Target, a DUF192 domain-containing protein from Alphaproteobacteria: MNAIFRKAGLALGLSLLAFSAVAQESEDLATIVSGDLRHEFTVEVVDTDETRSRGLMFVEELAPDAGMLFDFFEERPVAFWMQNTLIPLDMLFIKSDGEIARIHENAVPMDRTAIPSGEPVRFVLEIPGGRSAELGLEAGDTLEHPRVGTEAEAAVE

Starting binder, a nanobody (VHH): EVQLVESGGGVVQPGGSLRLSCAASGFTLSRYDMSWVRQAPGKGPEWVSYIFSGDDGTRYADSVKGRFTISRDNSKNTLYLQMNSLRPEDTALYYCAKPSRVMLGDDPGLSSQGTLVTVSS

Here is the predicted structure of the unmutated complex.
């Protein structure tokens, strides 16, 4: 289990190490470029139905520079909600070219109100609630990540 | 066809027990996290219990801890909720769900129609 998303003091935590193969290490890093500033987040990428569905449910802590990057492989209208989610989150809705289309700040834990992307997006980056404001992130800022600009096929081959 | 079909609701006296079942078809239940949700008359949905896929265990709402047990039988592709020491405030429509952080589109945020549990003397 990834210790970033699950506290070991609970049931059981597991962190998986990855070798610095090309895609594995670089996939763990998401950078938001805001003007001249660069803000790095260590992320878990979730890209399957079951992993996207779980998201950060029941996670009790998230480090200030940690996050989760949802990849839908193509742009589509999506909505998120905070069911089973114990911590406040900021949601960055991101187009396939990496442009942040919309930021929803401080989503309320356990709130079942839908939070729509507003327009079709490929990625959603979730980070601790309030971090976007603290760092001055806004729509029009850019995500840098190996998945930006890729097609739905396996990029590793 | 992807489906969740629940059963086991009914009328029971305070202190009684019921076991709810939720049969899944069209997908492998053990690959996904699963939950029970209830909705009391005139109220919004309330999460009751959650079971992680794999070894990550279970979670319960404080209001049911120690009284309710979520489980599944992978050979029958079926989720269960054992409800003991039932109280009038447990009266609600109970349904099982394949929970999802993501709504709309191809998201399998699937739930059953629900079974009524009434606890009254």
């Amino acid at each position: 289990m990834n210790a970033i998303f699950r506290k070991a003091g609970l049931a059981l935590g597991l962190s998986l190490l990855a070798f610095s193969a090309v895609a594995q290490e670089s996939e763990d890093l998401a950078t938001i470029v805001s003007g001249d500033l660069r803000h790095e987040f260590t992320v878990e990428v979730v890209d399957t139905d079951e992993t996207r569905s779980r998201g950060l449910m029941f996670v009790e802590e998230l480090a200030p520079d940690a996050g989760m990057l949802f990849d839908f492989f193509e742009e589509r209208p999506v909505a998120f909600w905070m069911q089973n989610t114990l911590i406040p989150l900021d949601m960055l809705f991101i187009k396939s070219d990496g442009e942040i289309a919309r930021i929803h700040e401080n989503a309320v834990p356990m709130d079942r109100t839908a939070i729509p992307s507003g327009e079709p997006v490929r990625f959603v980056l979730e980070i601790p609630g309030g971090r976007s404001a603290e760092l001055g992130l806004e729509a029009g800022d850019t995500l840098e990540h190996p998945r930006v600009g890729t097609e739905a096929e396996a990029a590793v081959e | 066809e992807v489906q969740l079909v629940e059963s086991g609701g009914g009328v029971v006296q305070p202190g009684g027990s019921l076991r709810l079942s939720c049969a899944a078809s069209g997908f492998t239940l053990s690959r996904y996290d699963m939950s029970w949700v209830r909705q009391a008359p005139g109220k919004g949905p309330e999460w009751v219990s959650y079971i992680f896929s794999g070894d990550d265990g279970t979670r319960y709402a404080d209001s049911v801890k120690g009284r309710f047990t979520i489980s599944r039988d992978n050979s029958k592709n079926t989720l269960y909720l054992q409800m003991n020491s039932l109280r009038p405030e447990d009266t609600a429509l109970y349904y099982c769900a394949k929970p999802s952080r993501v709504m709309l589109g191809d998201d399998p945020g699937l739930s059953s129609q629900g079974t009524l549990v009434t606890v009254s003397s």

The site combined a charged helical stretch of the target (D49, E50, R52, S53, R54) with hydrophobic loop surfaces around M57 and F58 and from F72 to W81. Binder residues 100 to 103 made backbone hydrogen bonds with target A79 and W81, while binder W47, Y50 and F52 gathered around target F58. Numbering is sequential along each chain, with no antibody scheme applied. All structures and binding effects described here were computed, and none was measured.

Predicted affinity following Y32D/S53R/R101Y turned out far lower than that of the starting design. Originally, binder Y32 and S53 had hydrogen-bonded to target D49 and R54, respectively, and binder R101 had formed a salt bridge with target E126. The variant could not be placed reliably, so its contacts were unknown. Like charges near target D49 and R54, and the loss of the arginine, were all plausible liabilities.

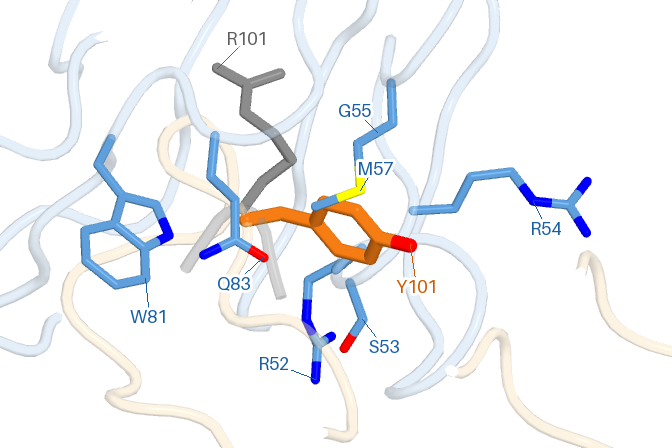
Binder R101Y laid onto the starting pose near target S53, M57 and W81, with the old side chain gray, the new one orange and target residues blue. Dashes in these pictures mark polar contacts in a single prediction; only those that persist from model to model count as bonds in the text.

The computed verdict on S53D/M103D/P108V was much worse binding. Binder D53 gained a salt bridge to target R54 but sat close to the like charge of target E50. Binder D103 kept the backbone bond to target A79 and still touched W81, yet lost the methionine's packing against A79 and A114, a surface probably ill suited to a carboxylate. Binder position 108 made no lasting contact either way.

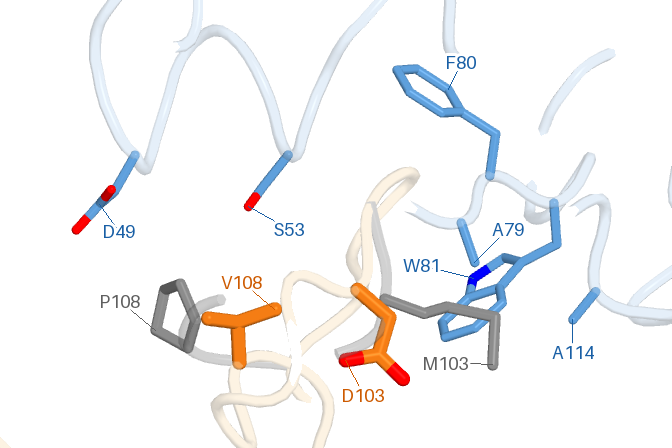
Binder M103D and P108V, with target residues including A79, W81 and A114.

The Y50M/D56E/P108N design was predicted to bind far more weakly than the start, still the best design so far. Binder Y50 had rested against target M57, F58 and N84, whereas methionine reached only F58. Binder D56 had formed a salt bridge with target R54, which the longer glutamate only grazed. Either loss could have mattered, and binder position 108 again stayed out of contact.

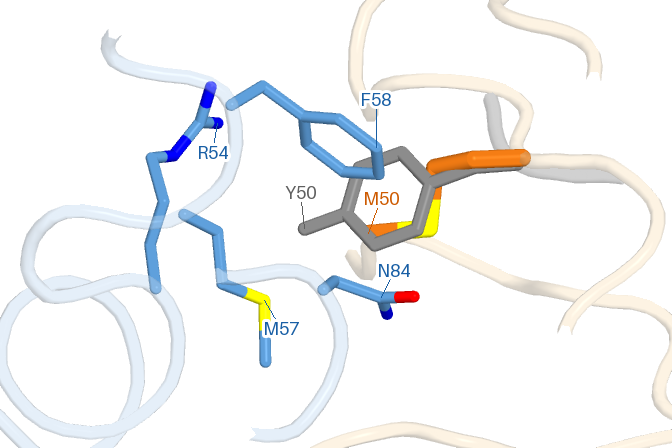
Binder Y50M beside target R54, M57, F58 and N84.

The Y50S/L104M/D107T mutations hurt modelled binding badly. Serine at binder position 50 likewise kept only target F58. Binder M104 picked up packing on target P77 and A79 and a backbone bond to A79, while binder T107 just brushed target D49. These gains did not rescue the design, and I suspect the missing aromatic ring, although it was not removed in isolation.

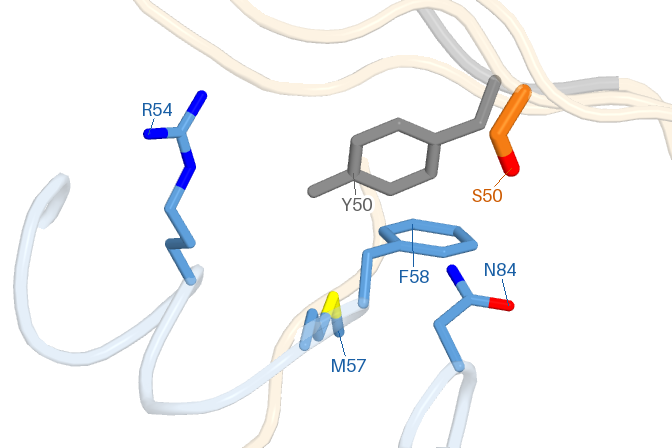
Binder Y50S beside target R54, M57, F58 and N84.

With D56M/S100I/D107H, expected affinity came out far lower. Binder M56 could not maintain the salt bridge to target R54, and binder H107, like the aspartate before it, found no steady partner. Binder S100 had nestled against target S53 and hydrogen-bonded to it. Isoleucine gave up both interactions, instead leaning on target W81 and adding a backbone hydrogen bond with Q83.

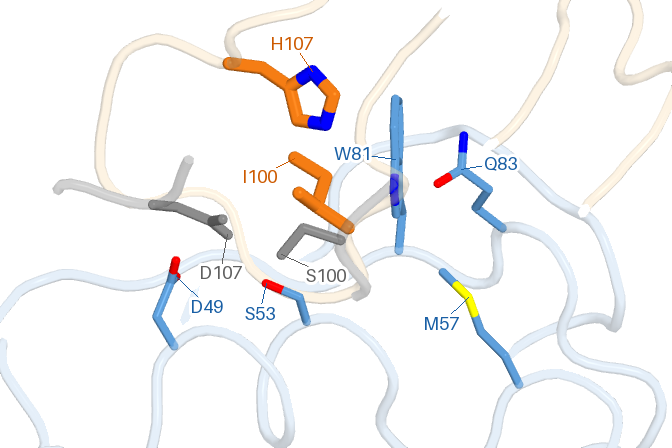
Binder S100I and D107H with target D49, S53, M57, W81 and Q83.

For S100L alone, the prediction was again sharply worsened binding. Leucine had backbone hydrogen bonds with target W81 and Q83 but, like isoleucine, lost the hydrogen bond and packing with target S53. Extra hydrophobic contacts from binder V102 and L104 did not compensate. This single mutation suggested that the position needed a small, polar side chain able to sit close against the helix.

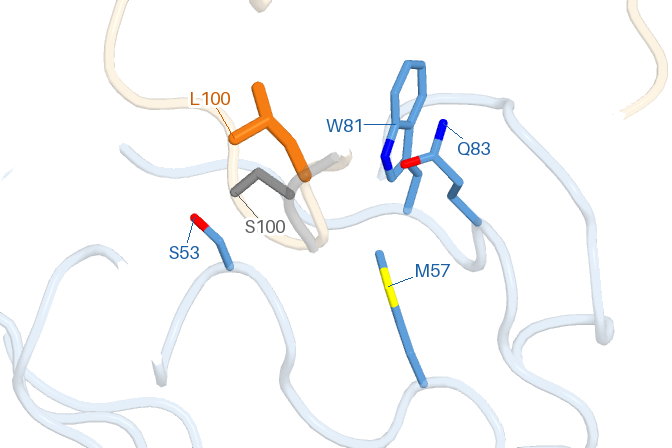
Binder S100L among target S53, M57, W81 and Q83.

The Y50F/S53N/R59E design bound more weakly in the model than the best design so far. Binder F50 retained target M57 and F58 but, lacking the hydroxyl, no longer reached N84. Binder N53 still hydrogen-bonded to target R54, and binder E59 lay against target F58 as the arginine had. The lost contact or the charge reversal might have been responsible.

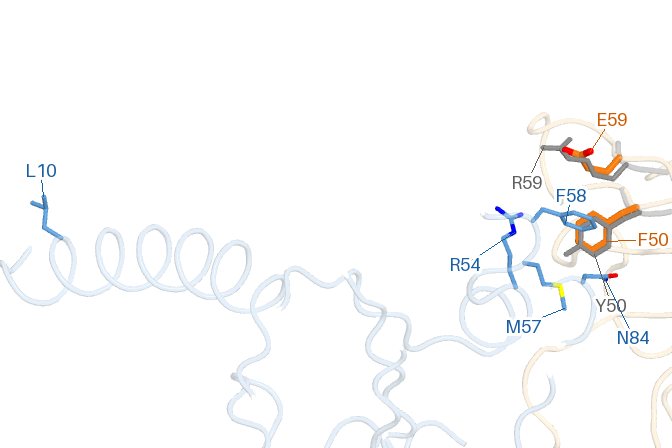
Binder Y50F and R59E, with target residues including M57, F58 and N84.

The Y32H mutation was about neutral for predicted binding and was not kept. Histidine stayed against target E50 but dropped the tyrosine's hydrogen bond and packing with target D49, while binder L104 gained a contact with target V78. The tyrosine's hold on D49 therefore seemed dispensable.

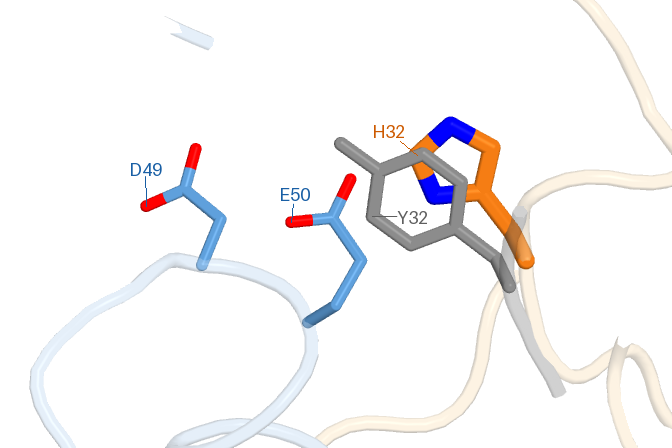
Binder Y32H next to target D49 and E50.

Computed affinity after F52L/S53N/D106G turned out much lower. Binder F52 had packed against both target R54 and F58, whereas leucine scarcely reached R54. The hydrogen bond from binder position 53 moved from target R54 to E50, and binder position 106 had no stable contact before or after. Binder Y50 also lost target M57, so the aromatic cluster may have loosened as a whole.

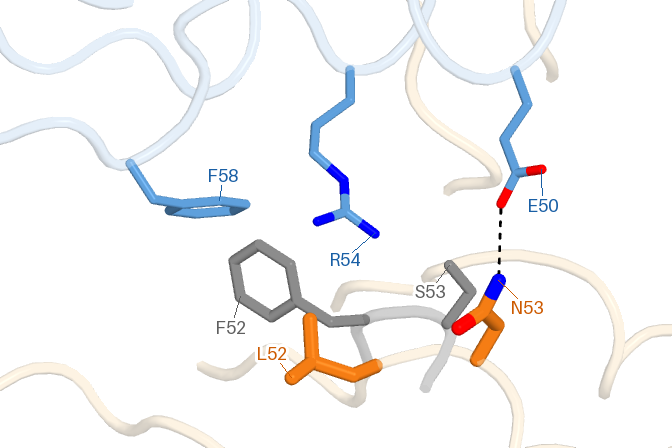
Binder F52L and S53N with target E50, R54 and F58.

The Y32H/M103L/L104Y mutations helped predicted binding, and all three were carried forward in the new best design so far. Binder H32 packed against target E50 and now hydrogen-bonded to it. Binder L103 preserved what methionine had done, bonding to the backbone of target A79 and covering A79, W81 and A114. Where binder L104 had lacked a steady partner, Y104 lay against target F72, R76 and V78. A broad aromatic ring suits such a patch, which makes it the likeliest contributor, although the three effects could not be separated.

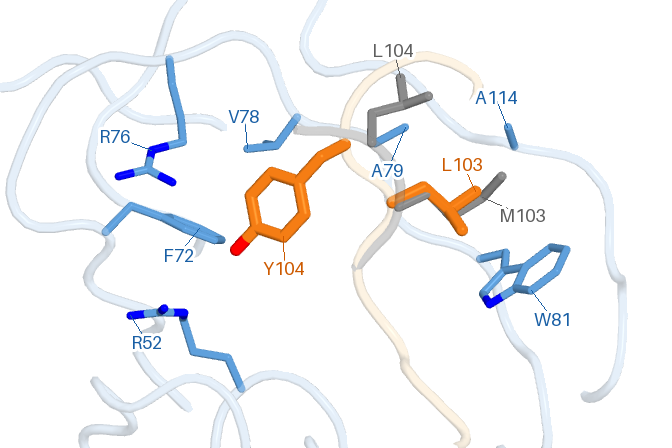
Binder M103L and L104Y with target F72, R76, V78, A79, W81 and A114.

On that background, the modelled verdict on R31Y/R101T/Y104L was greatly worsened binding. Binder T101 kept the backbone bonds to target S53 and W81 and touched F70, but lost the arginine's packing on target M57, its hydrogen bond to T85 and its salt bridge with E126. Returning binder position 104 to leucine gave up target F72 and R76, leaving only V78. Binder position 31 merely skimmed target E50 with either residue, so the other two mutations were the more probable causes.

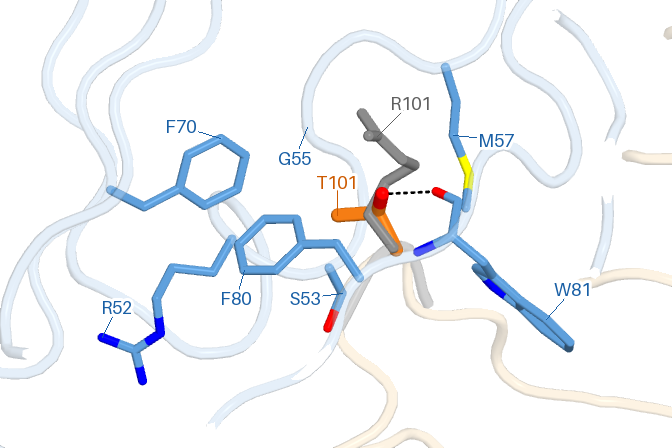
Binder R101T, with target residues including S53, M57, F70 and W81.

The G54D design was predicted to bind more strongly than the best design so far, and replaced it. Glycine had made no consistent contact, whereas the new binder aspartate formed a salt bridge with target R54. With no other mutation present, the gain belonged to this one, most likely through that charge pairing.

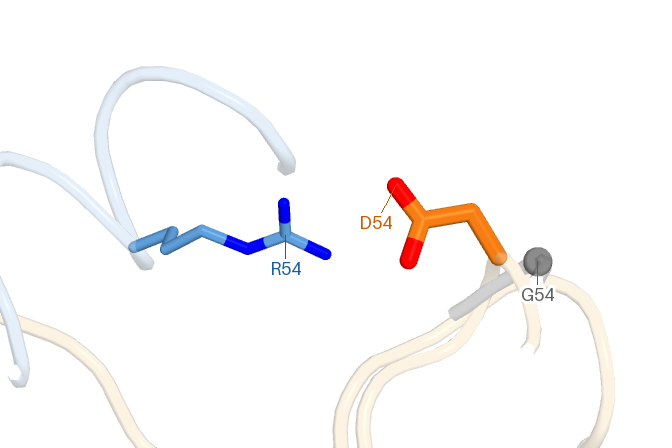
Binder G54D beside target R54.

The R31K mutation made little difference to computed binding and was not adopted. Arginine and lysine both carry a positive charge, and each only grazed target E50, consistent with a peripheral role for this binder position.

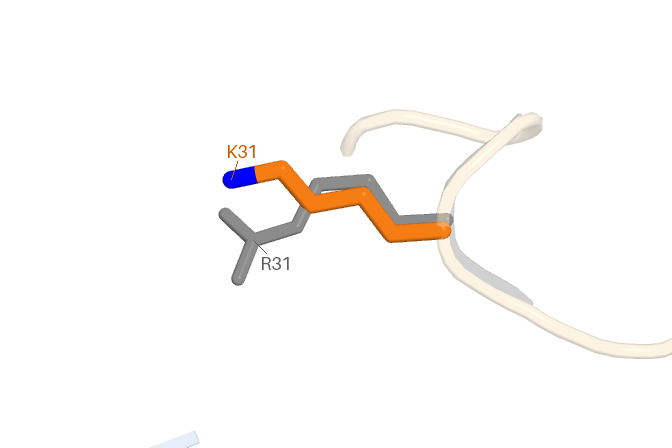
Binder R31K, with no target residue near enough to be drawn.

Predicted affinity following R31K/D56G/G105P turned out higher, and all three mutations were kept. Binder K31 remained marginal at target E50. Binder D56 no longer had a steady contact in this background, where binder D54 paired with target R54, so glycine sacrificed no salt bridge. Binder P105 settled against target P77, which glycine had only brushed. That packing, perhaps with a stiffer loop, could explain the gain, though a contribution from D56G could not be excluded.

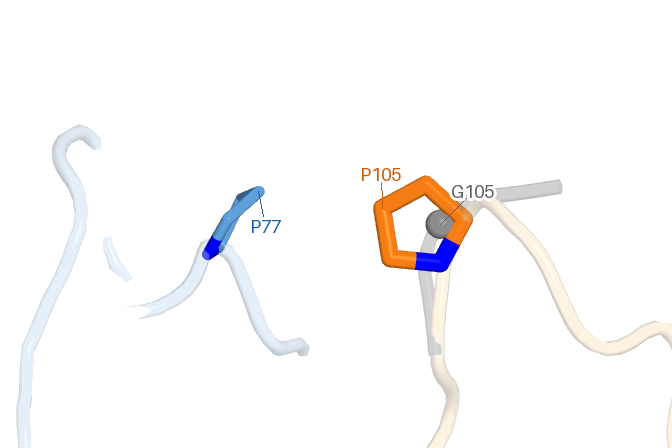
Binder G105P beside target P77.

For R101I, the computed verdict was worse binding. Isoleucine retained the backbone-to-backbone bonds with target S53 and W81 and packed broadly against target G55, M57, F70, F80 and W81. Like threonine, however, it lost the links to target T85 and E126. Hydrophobic contact apparently could not replace a long side chain that delivered a positive charge to those polar partners.

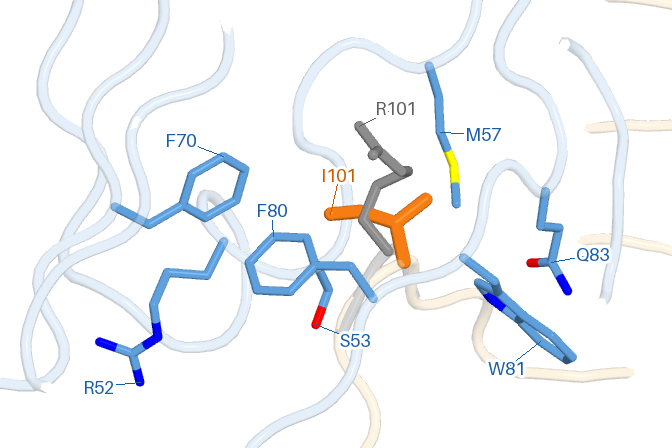
Binder R101I, with target residues including S53, M57, F70, F80 and W81.

The D54W/P99D/Y104Q design was expected to bind far more weakly than the best design so far. No trustworthy pose emerged, so new contacts could not explain the result. The mutations removed the acid that had paired with target R54, put a charge where proline had touched target M57, and took away the ring that had covered target F72, R76 and V78. Any of these might have contributed.

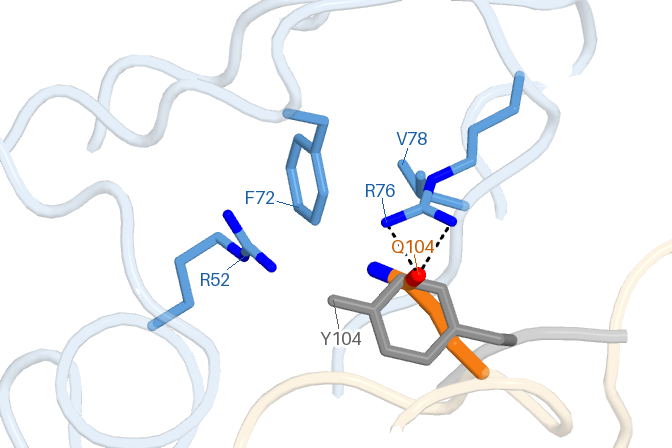
Binder Y104Q with target R52, F72, R76 and V78.

The best design overall carried R31K/Y32H/G54D/D56G/M103L/L104Y/G105P. It had a confidently modelled interface and was predicted to bind far better than the start.

Its sequence: EVQLVESGGGVVQPGGSLRLSCAASGFTLSKHDMSWVRQAPGKGPEWVSYIFSDDGGTRYADSVKGRFTISRDNSKNTLYLQMNSLRPEDTALYYCAKPSRVLYPDDPGLSSQGTLVTVSS

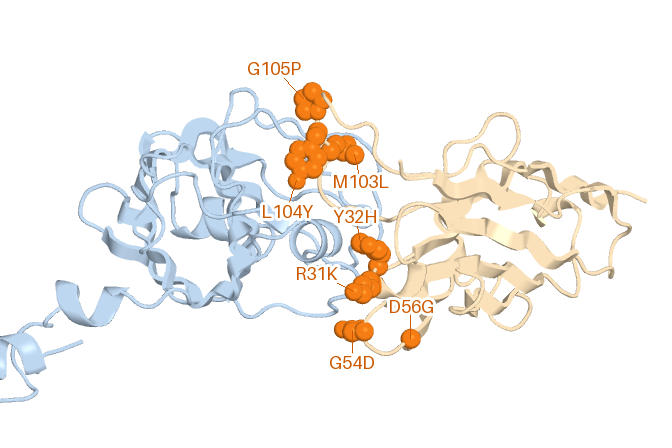
The whole final complex, with the target pale blue, the binder pale orange and side chains that differ from the start as orange spheres.

Taken together, the predictions favored a binder whose loop from 99 to 105 paired with the target backbone and matched the chemistry beside it. Single mutations supported a small, polar serine at binder position 100, against target S53, and arginine at 101, reaching target T85 and E126. Combined mutations pointed to leucine or methionine at binder position 103, tyrosine at 104 and proline at 105, covering the largely hydrophobic target surface from F72 to W81.

Outside that loop, the predictions favored aspartate at binder position 54 to meet target R54 and, less directly, aromatic rings at binder positions 50 and 52 around target F58. Binder positions 31 and 32 tolerated lysine and histidine, respectively. The changes to avoid, on these predictions, were bulky aliphatic residues at 100, loss of the arginine at 101 and, more tentatively, a charge at 103 or loss of the rings at 50, 52 and 104.